# Antibody variants against an HTH hxlR-type domain-containing protein

Target, an HTH hxlR-type domain-containing protein: MGKIKETSTHFENKKMLADECSEVYAAGIIGGQWSLVICSWLTNGKMRFGELKKAIPNITERMLTMQLRKLEKHRILTRTVYAEVPPRVEYELTEIGYELKPIITQLEQWGERHKNLDIK

Starting antibody Fv, numbered sequentially along each chain: VH: QVQLVQSGAEVKKPGSSVKVSCKASGGKSRRVIVHWVRQAPGQGLEWMGGIIPAVGRAQYNQRFKGRVTITADESTSTAYMELSSLRSEDTAVYYCARNKGRSLTMNILVYWGQGTLVTVSS VL: DIVMTQTPLSLSVTPGQPASISCRSSQSLQYSNGFADLHWYLQKPGQSPQLLISFVSNRASGVPDRFSGSGSGTDFTLKISRVEAEDVGVYYCMQNLKTPATFGQGTKLEIK

Structure prediction before any mutation:
Amino acid sequence: MGKIKETSTHFENKKMLADECSEVYAAGIIGGQWSLVICSWLTNGKMRFGELKKAIPNITERMLTMQLRKLEKHRILTRTVYAEVPPRVEYELTEIGYELKPIITQLEQWGERHKNLDIK
Amino acid sequence: QVQLVQSGAEVKKPGSSVKVSCKASGGKSRRVIVHWVRQAPGQGLEWMGGIIPAVGRAQYNQRFKGRVTITADESTSTAYMELSSLRSEDTAVYYCARNKGRSLTMNILVYWGQGTLVTVSS
Amino acid sequence: DIVMTQTPLSLSVTPGQPASISCRSSQSLQYSNGFADLHWYLQKPGQSPQLLISFVSNRASGVPDRFSGSGSGTDFTLKISRVEAEDVGVYYCMQNLKTPATFGQGTKLEIK
Repeated sequence: MGKIKETSTHFENKKMLADECSEVYAAGIIGGQWSLVICSWLTNGKMRFGELKKAIPNITERMLTMQLRKLEKHRILTRTVYAEVPPRVEYELTEIGYELKPIITQLEQWGERHKNLDIK
Repeated sequence: QVQLVQSGAEVKKPGSSVKVSCKASGGKSRRVIVHWVRQAPGQGLEWMGGIIPAVGRAQYNQRFKGRVTITADESTSTAYMELSSLRSEDTAVYYCARNKGRSLTMNILVYWGQGTLVTVSS
Repeated sequence: DIVMTQTPLSLSVTPGQPASISCRSSQSLQYSNGFADLHWYLQKPGQSPQLLISFVSNRASGVPDRFSGSGSGTDFTLKISRVEAEDVGVYYCMQNLKTPATFGQGTKLEIK
């Protein structure tokens, strides 16, 4: 019998900080440029995979799939498959996911102000 | 700075159609939502629908379902609203309006066109 | 559809005096975290509407600090601390929480 799974120091540190800091917990779910951009696009209604791929420059299909799966796992969005030929797949924010809209808006406003700082 | 310039005023007969254009200049964001809002004489504002040009998907106020078609041509930075089966109560000023860009969560009408008067009379 | 109701529909104010405009929605506009999808526009005579305040209280670029917004749930207020001649026009509240987006009937502000 092998050992029970060992936890890396990096994993243990990340879990402990997320347990102590709500903002770190949230960043583990929606952190990173791809998750934020996907959520931002979905605040305006449901979208198909191909529409998201077209809307987000330079995202690969593999990366988009991985990000959508992560967001689905955390109940930020739902995936719906319509029985058509070919099948139509749509992604939509959940009610909890829509709570991100004003948060992302404030992040965008802060980012815009910071980008425009005149530091002489 | 973004400017929205609309096509000129039109006089139409009942039962016909009108197509109003809205051309954007300045700004180069693809994170854009173009809305259409109308205002009958002496009345308030009424949202008709909107489109995301980068994906070509439109949403409509169900009050206009079947009569309104909203399209966009991203290469010319131009959006269009076509209203069919015109009635006298469709006499109004038609505005296009747009978010600032670089933000889709701020789905707010920041830039407004000058308006297009459409008069429907027999 | 979410119905937006403004009061008063008309307001006549002496320059330098305050003004207050109420907006009530038929449904809550508030997300569970307390933010609300409620915006204010001003249409000056002969002009297109212009954004005044977004998300209840965020003044748009170039809007003077004498304009302020407040409220939550279904009840929202736009206040002008000291009305100036340039403030005349029609004020509209708007929600974009649920499709179709809807506006209030408008409040016409005039100077005495």

All structures and binding outcomes here are computed, not measured.

## Step 1

Problem: What happens with two new aromatic rings, heavy-chain S103F in CDR-H3 and light-chain D37Y in CDR-L1?

Solution: Computed binding goes up, making this the running best. Light-chain Tyr37 gives up a salt bridge to target Lys101, but lies against target Lys101 and Pro102 and hydrogen-bonds to target Thr105 and the Lys101 backbone. Heavy-chain Phe103 adds packing against target Glu112. Neither mutation's share is isolated.

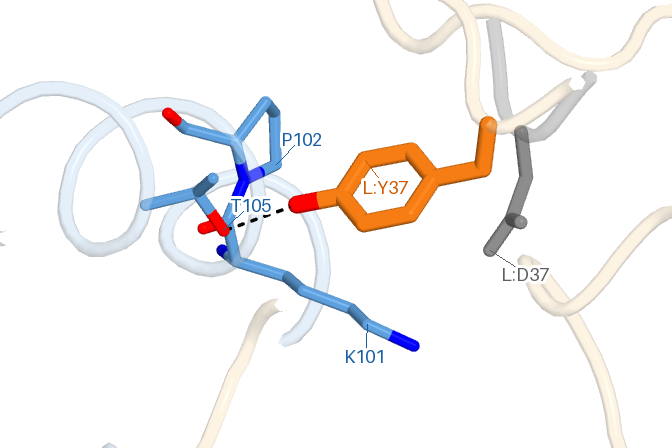
Light-chain D37Y, with the old side chain gray, the new one orange, and target Lys101, Pro102 and Thr105 blue. These views use one predicted model apiece and draw its polar contacts as dashes; the text follows the consensus of the predictions, so the two can differ.

## Step 2

Problem: How do the polar exchanges of heavy-chain T105N/N107S fare in CDR-H3?

Solution: The variant is predicted to bind far worse. Heavy-chain Thr105 nestles among target Ser40, Thr43 and Ile104 and hydrogen-bonds to target Thr105 and Glu108; asparagine keeps none of this. The shorter heavy-chain Ser107 loses the hydrogen bond to target Asn44. Polarity apparently cannot substitute for shape and reach.

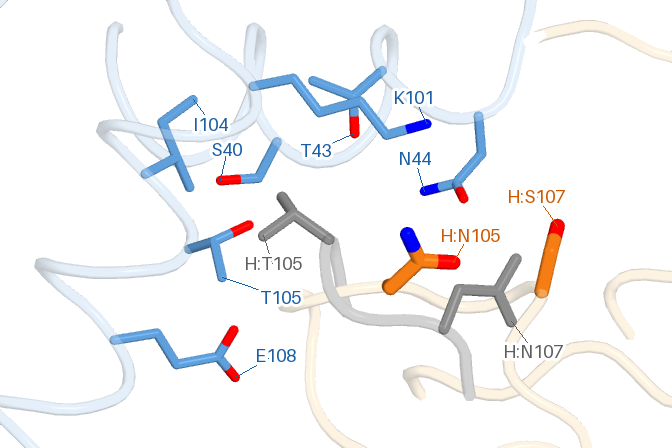
Heavy-chain T105N/N107S near target Ser40, Asn44, Thr105 and Glu108.

## Step 3

Problem: What follows from heavy-chain I52L in CDR-H2 with light-chain Y31R in CDR-L1?

Solution: A weaker binder is expected. Light-chain Tyr31 spans target Tyr98, Glu99, Lys101 and Pro102, whereas arginine retains only Tyr98, suggesting that this patch suits a flat ring. Heavy-chain Leu52 still meets target Trp41.

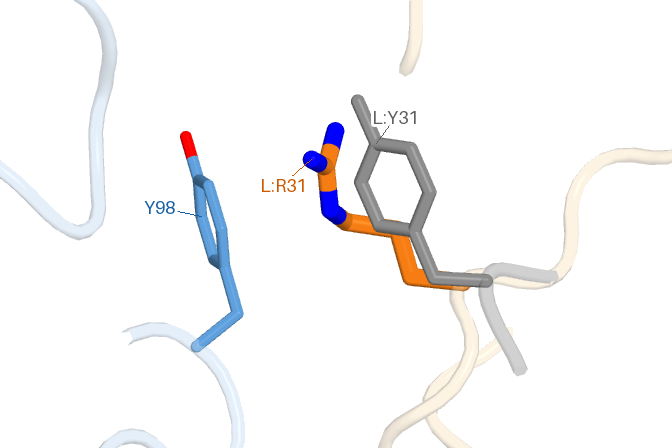
Light-chain Y31R beside target Tyr98, with the old binder overlaid on the new pose.

## Step 4

Problem: How does heavy-chain L104I/T105S/N107T in CDR-H3 compare with the running best?

Solution: It is predicted to bind worse. Heavy-chain Ser105 preserves threonine's hydrogen bonds but loses its packing, plausibly for want of the methyl group. Heavy-chain Thr107 only grazes target Asn44, while heavy-chain Ile104 stays against target Ser40 and Trp41.

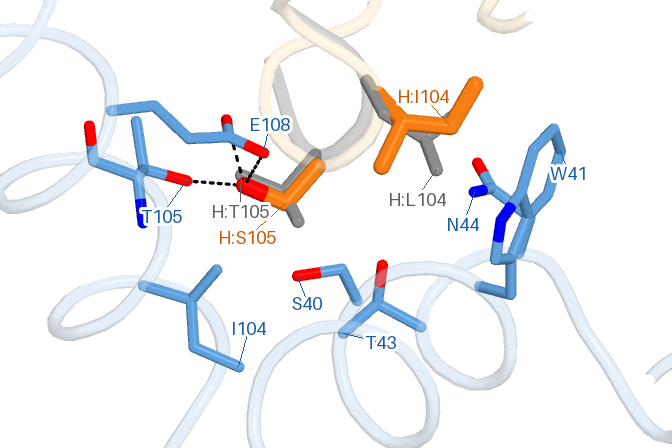
Heavy-chain L104I/T105S near target Ser40, Trp41, Thr105 and Glu108.

## Step 5

Problem: What is the effect of heavy-chain I52H with light-chain N33T in CDR-L1?

Solution: Computed binding goes down. Light-chain residue 33 loses its hold on target Pro102. Heavy-chain His52 still touches target Trp41, but elsewhere heavy-chain Arg31 loses its salt bridge to target Glu108.

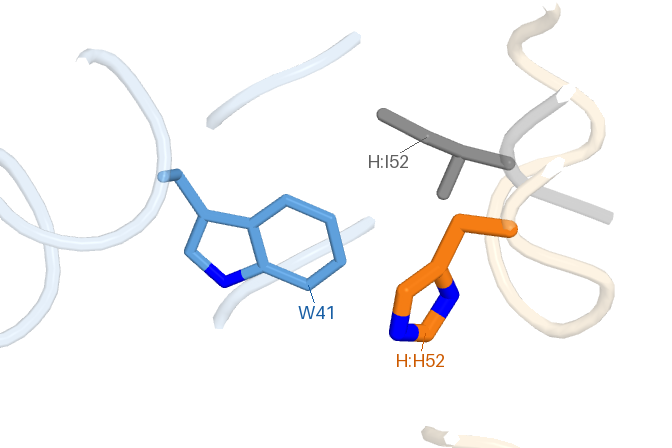
Heavy-chain I52H beside target Trp41.

## Step 6

Problem: How does heavy-chain V55K in CDR-H2 fare with light-chain Y31W/F35L in CDR-L1?

Solution: The combination is computed to be strongly unfavorable. Light-chain Trp31 lacks tyrosine's contacts with target Glu99 and Lys101, and light-chain Leu35 exchanges target Pro102 for Gln106. Heavy-chain Lys55 gains a hydrogen bond to the target's Lys46 backbone but leaves Ala55. The lost packing may outweigh the gains.

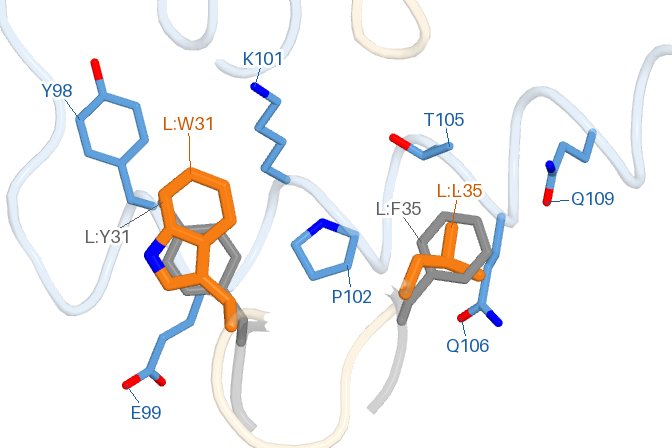
Light-chain Y31W/F35L near target Tyr98, Lys101, Pro102 and Gln106.

## Step 7

Problem: What do heavy-chain R31N in CDR-H1 and light-chain F35H do together?

Solution: They lower computed binding. Neutral heavy-chain Asn31 cannot keep arginine's salt bridge to target Glu108. The more polar light-chain His35 hydrogen-bonds to target Gln109 but no longer covers the nonpolar ring of target Pro102.

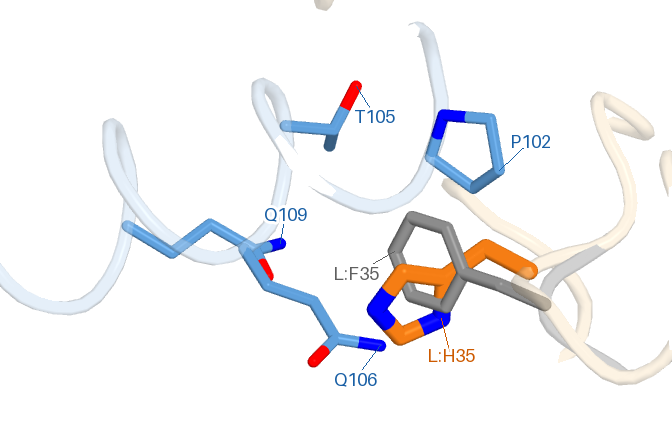
Light-chain F35H near target Pro102, Thr105, Gln106 and Gln109.

## Step 8

Problem: What comes of heavy-chain R57K/F103S, in CDR-H2 and CDR-H3?

Solution: This design is predicted to bind better and becomes the running best. Heavy-chain Ser103 replaces ring packing with a hydrogen bond to target Glu112, and heavy-chain Met106 gains contacts with target Glu108. Heavy-chain Lys57 keeps the salt bridge to target Glu51 and avoids the like charge of target Arg48, though the bonds to target Lys46 and Glu90 disappear.

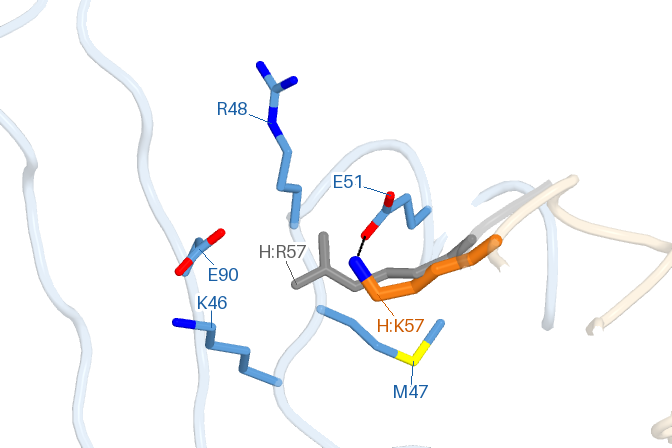
Heavy-chain R57K near target Lys46, Arg48, Glu51 and Glu90.

## Step 9

Problem: How does heavy-chain A54V/M106D, in the same two loops, compare?

Solution: It is expected to be a weaker binder. Heavy-chain Val54 reaches target Trp41, but heavy-chain Asp106 loses methionine's contacts with target Glu108 and Gln109. A short, negative side chain probably fits poorly beside these target residues and the acidic Glu112.

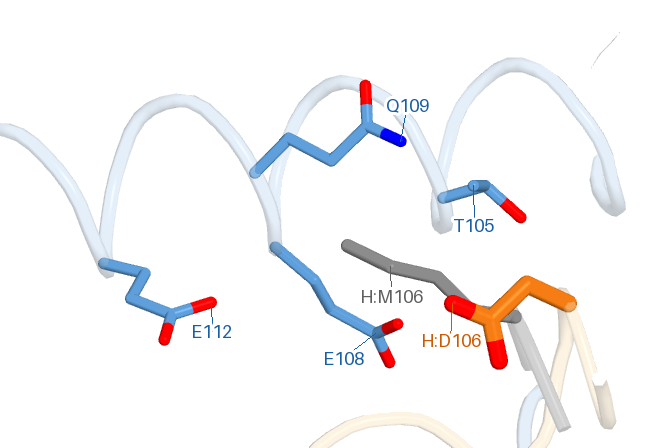
Heavy-chain M106D near target Thr105, Glu108, Gln109 and Glu112.

## Step 10

Problem: What happens when heavy-chain K57R joins light-chain K98R/P100T in CDR-L3?

Solution: Computed binding rises, and all three enter the running best. Light-chain Arg98 forms a salt bridge to target Glu95, rests on target Tyr98 and bonds through its backbone to target Lys101, where lysine had no lasting contact. Heavy-chain Arg57 regains target Lys46 and Glu90. Light-chain residue 100 makes no stable contact before or after, so any effect is presumably indirect.

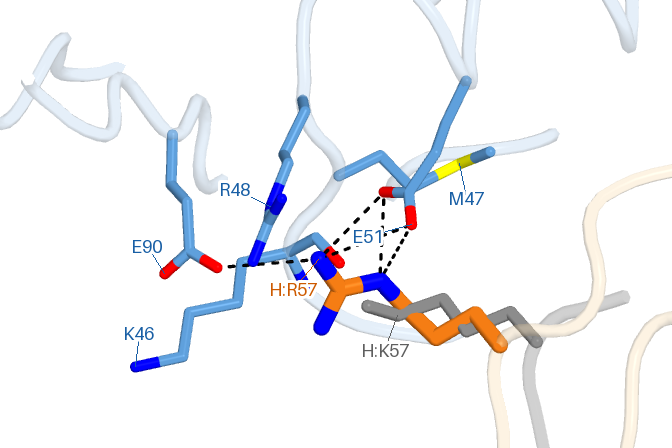
Heavy-chain K57R near target Lys46, Arg48, Glu51 and Glu90.

## Step 11

Problem: What results from heavy-chain I52D with light-chain Y31W?

Solution: Computed binding drops sharply. Heavy-chain Asp52 still touches target Trp41, but placing a charge against that ring is probably costly. Light-chain Trp31 again misses target Lys101, and heavy-chain Arg30 and Arg31 lose contacts too.

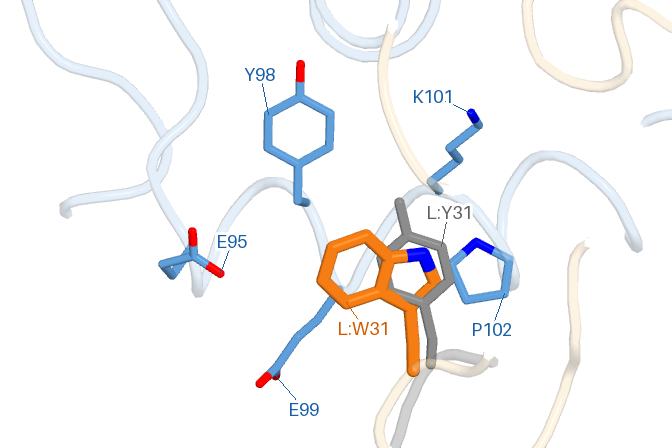
Light-chain Y31W near target Tyr98, Glu99, Lys101 and Pro102.

## Step 12

Problem: How do heavy-chain S103N and light-chain R98K fare?

Solution: Predicted binding is about unchanged, and the running best stays. Heavy-chain Asn103 keeps the hydrogen bond to target Glu112. Light-chain Lys98 now makes the same contacts as arginine, which suggests that step 10's gain did not require arginine here.

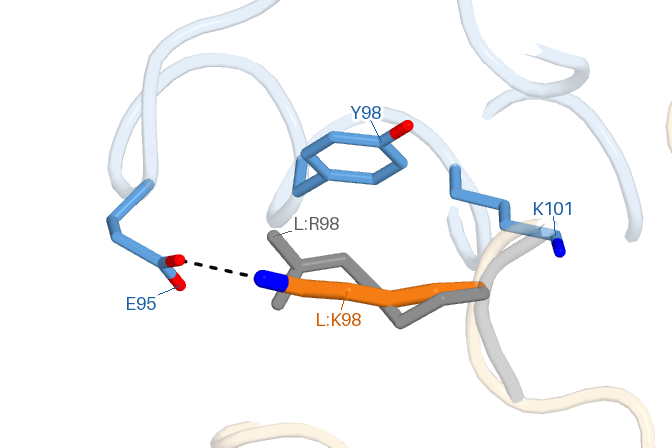
Light-chain R98K near target Glu95, Tyr98 and Lys101.

## Step 13

Problem: What about heavy-chain S103I and light-chain R98Y?

Solution: This pair is computed to be unfavorable. Both side chains pack against the target, but heavy-chain Ile103 loses the hydrogen bond to target Glu112, and light-chain Tyr98 loses the salt bridge to target Glu95. Set beside step 12, this suggests that at least one of those polar links matters.

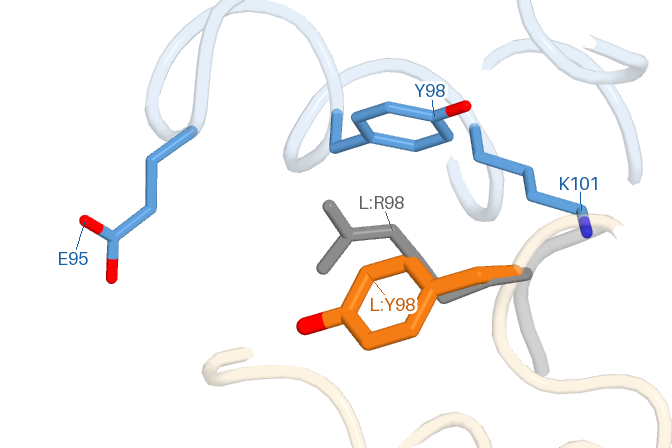
Light-chain R98Y near target Glu95, Tyr98 and Lys101.

## Step 14

Problem: What is the effect of heavy-chain R57S with light-chain N33M?

Solution: The variant is predicted to bind worse. Short, neutral heavy-chain Ser57 forfeits the salt bridges to target Glu51 and Glu90 and the hydrogen bond to target Lys46. Light-chain Met33 merely brushes target Pro102, against which asparagine sat.

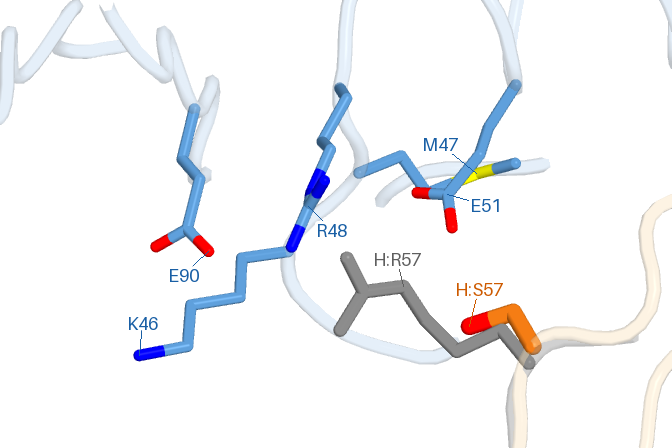
Heavy-chain R57S near target Lys46, Arg48, Glu51 and Glu90.

## Step 15

Problem: How does light-chain F55Y/N96G, in CDR-L2 and CDR-L3, compare?

Solution: A much weaker binder is expected. The direct contacts do not explain it: light-chain Tyr55 still meets target Thr105, and light-chain Gly96 keeps its backbone bond to target Lys101. Several heavy-chain contacts rearrange, so the added hydroxyl or glycine's flexibility may shift the overall fit.

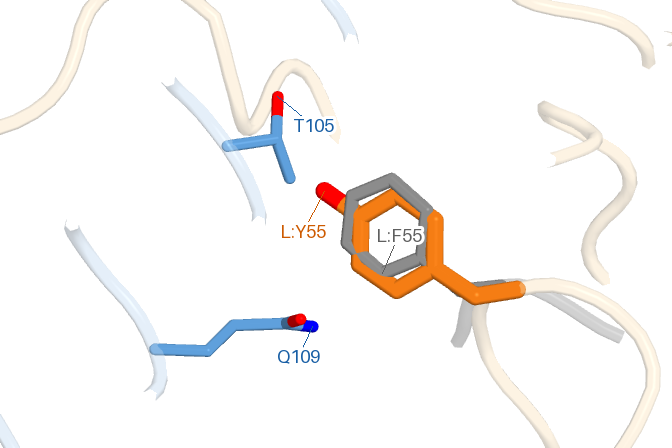
Light-chain F55Y near target Thr105 and Gln109.

## The final design

The best of the series comes from step 10. It differs from the start by light-chain D37Y/K98R/P100T and is predicted to bind far better.

Final sequence: VH: QVQLVQSGAEVKKPGSSVKVSCKASGGKSRRVIVHWVRQAPGQGLEWMGGIIPAVGRAQYNQRFKGRVTITADESTSTAYMELSSLRSEDTAVYYCARNKGRSLTMNILVYWGQGTLVTVSS VL: DIVMTQTPLSLSVTPGQPASISCRSSQSLQYSNGFAYLHWYLQKPGQSPQLLISFVSNRASGVPDRFSGSGSGTDFTLKISRVEAEDVGVYYCMQNLRTTATFGQGTKLEIK

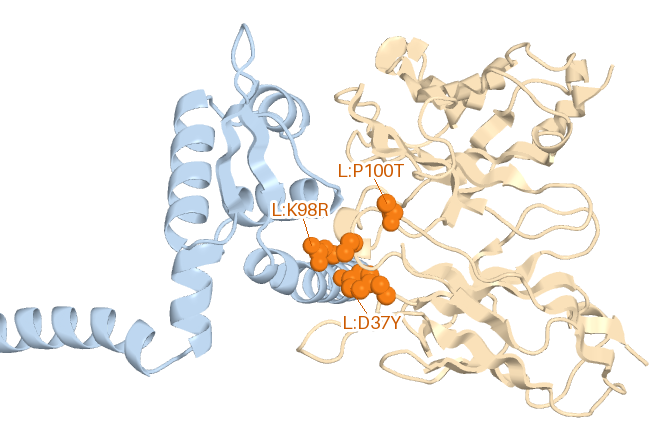
The final complex, with the target pale blue, the binder pale orange and side chains that differ from the start as orange spheres.

## What the target wants

In the light chain, the predictions favor aromatic Tyr31, Phe35 and Tyr37 along the target helix from Tyr98 to Gln106, with light-chain Asn33 against target Pro102. Light-chain position 98 suits arginine or lysine, facing target Glu95.

In the heavy chain, they favor Thr105 for combined packing and hydrogen bonding, Met106 against target Glu108, and Asn107 reaching target Asn44. Heavy-chain position 103 accepts serine or asparagine beside target Glu112. Nonpolar heavy-chain Ile52 suits target Trp41, while positive charges at heavy-chain positions 31 and 57 complement target Glu108 and Glu51.

The predictions disfavor variants with aspartate at heavy-chain position 52 or 106, replacements for heavy-chain Thr105 or light-chain Tyr31, and light-chain F55Y/N96G. Because every step combines mutations, these single-position preferences remain inferences.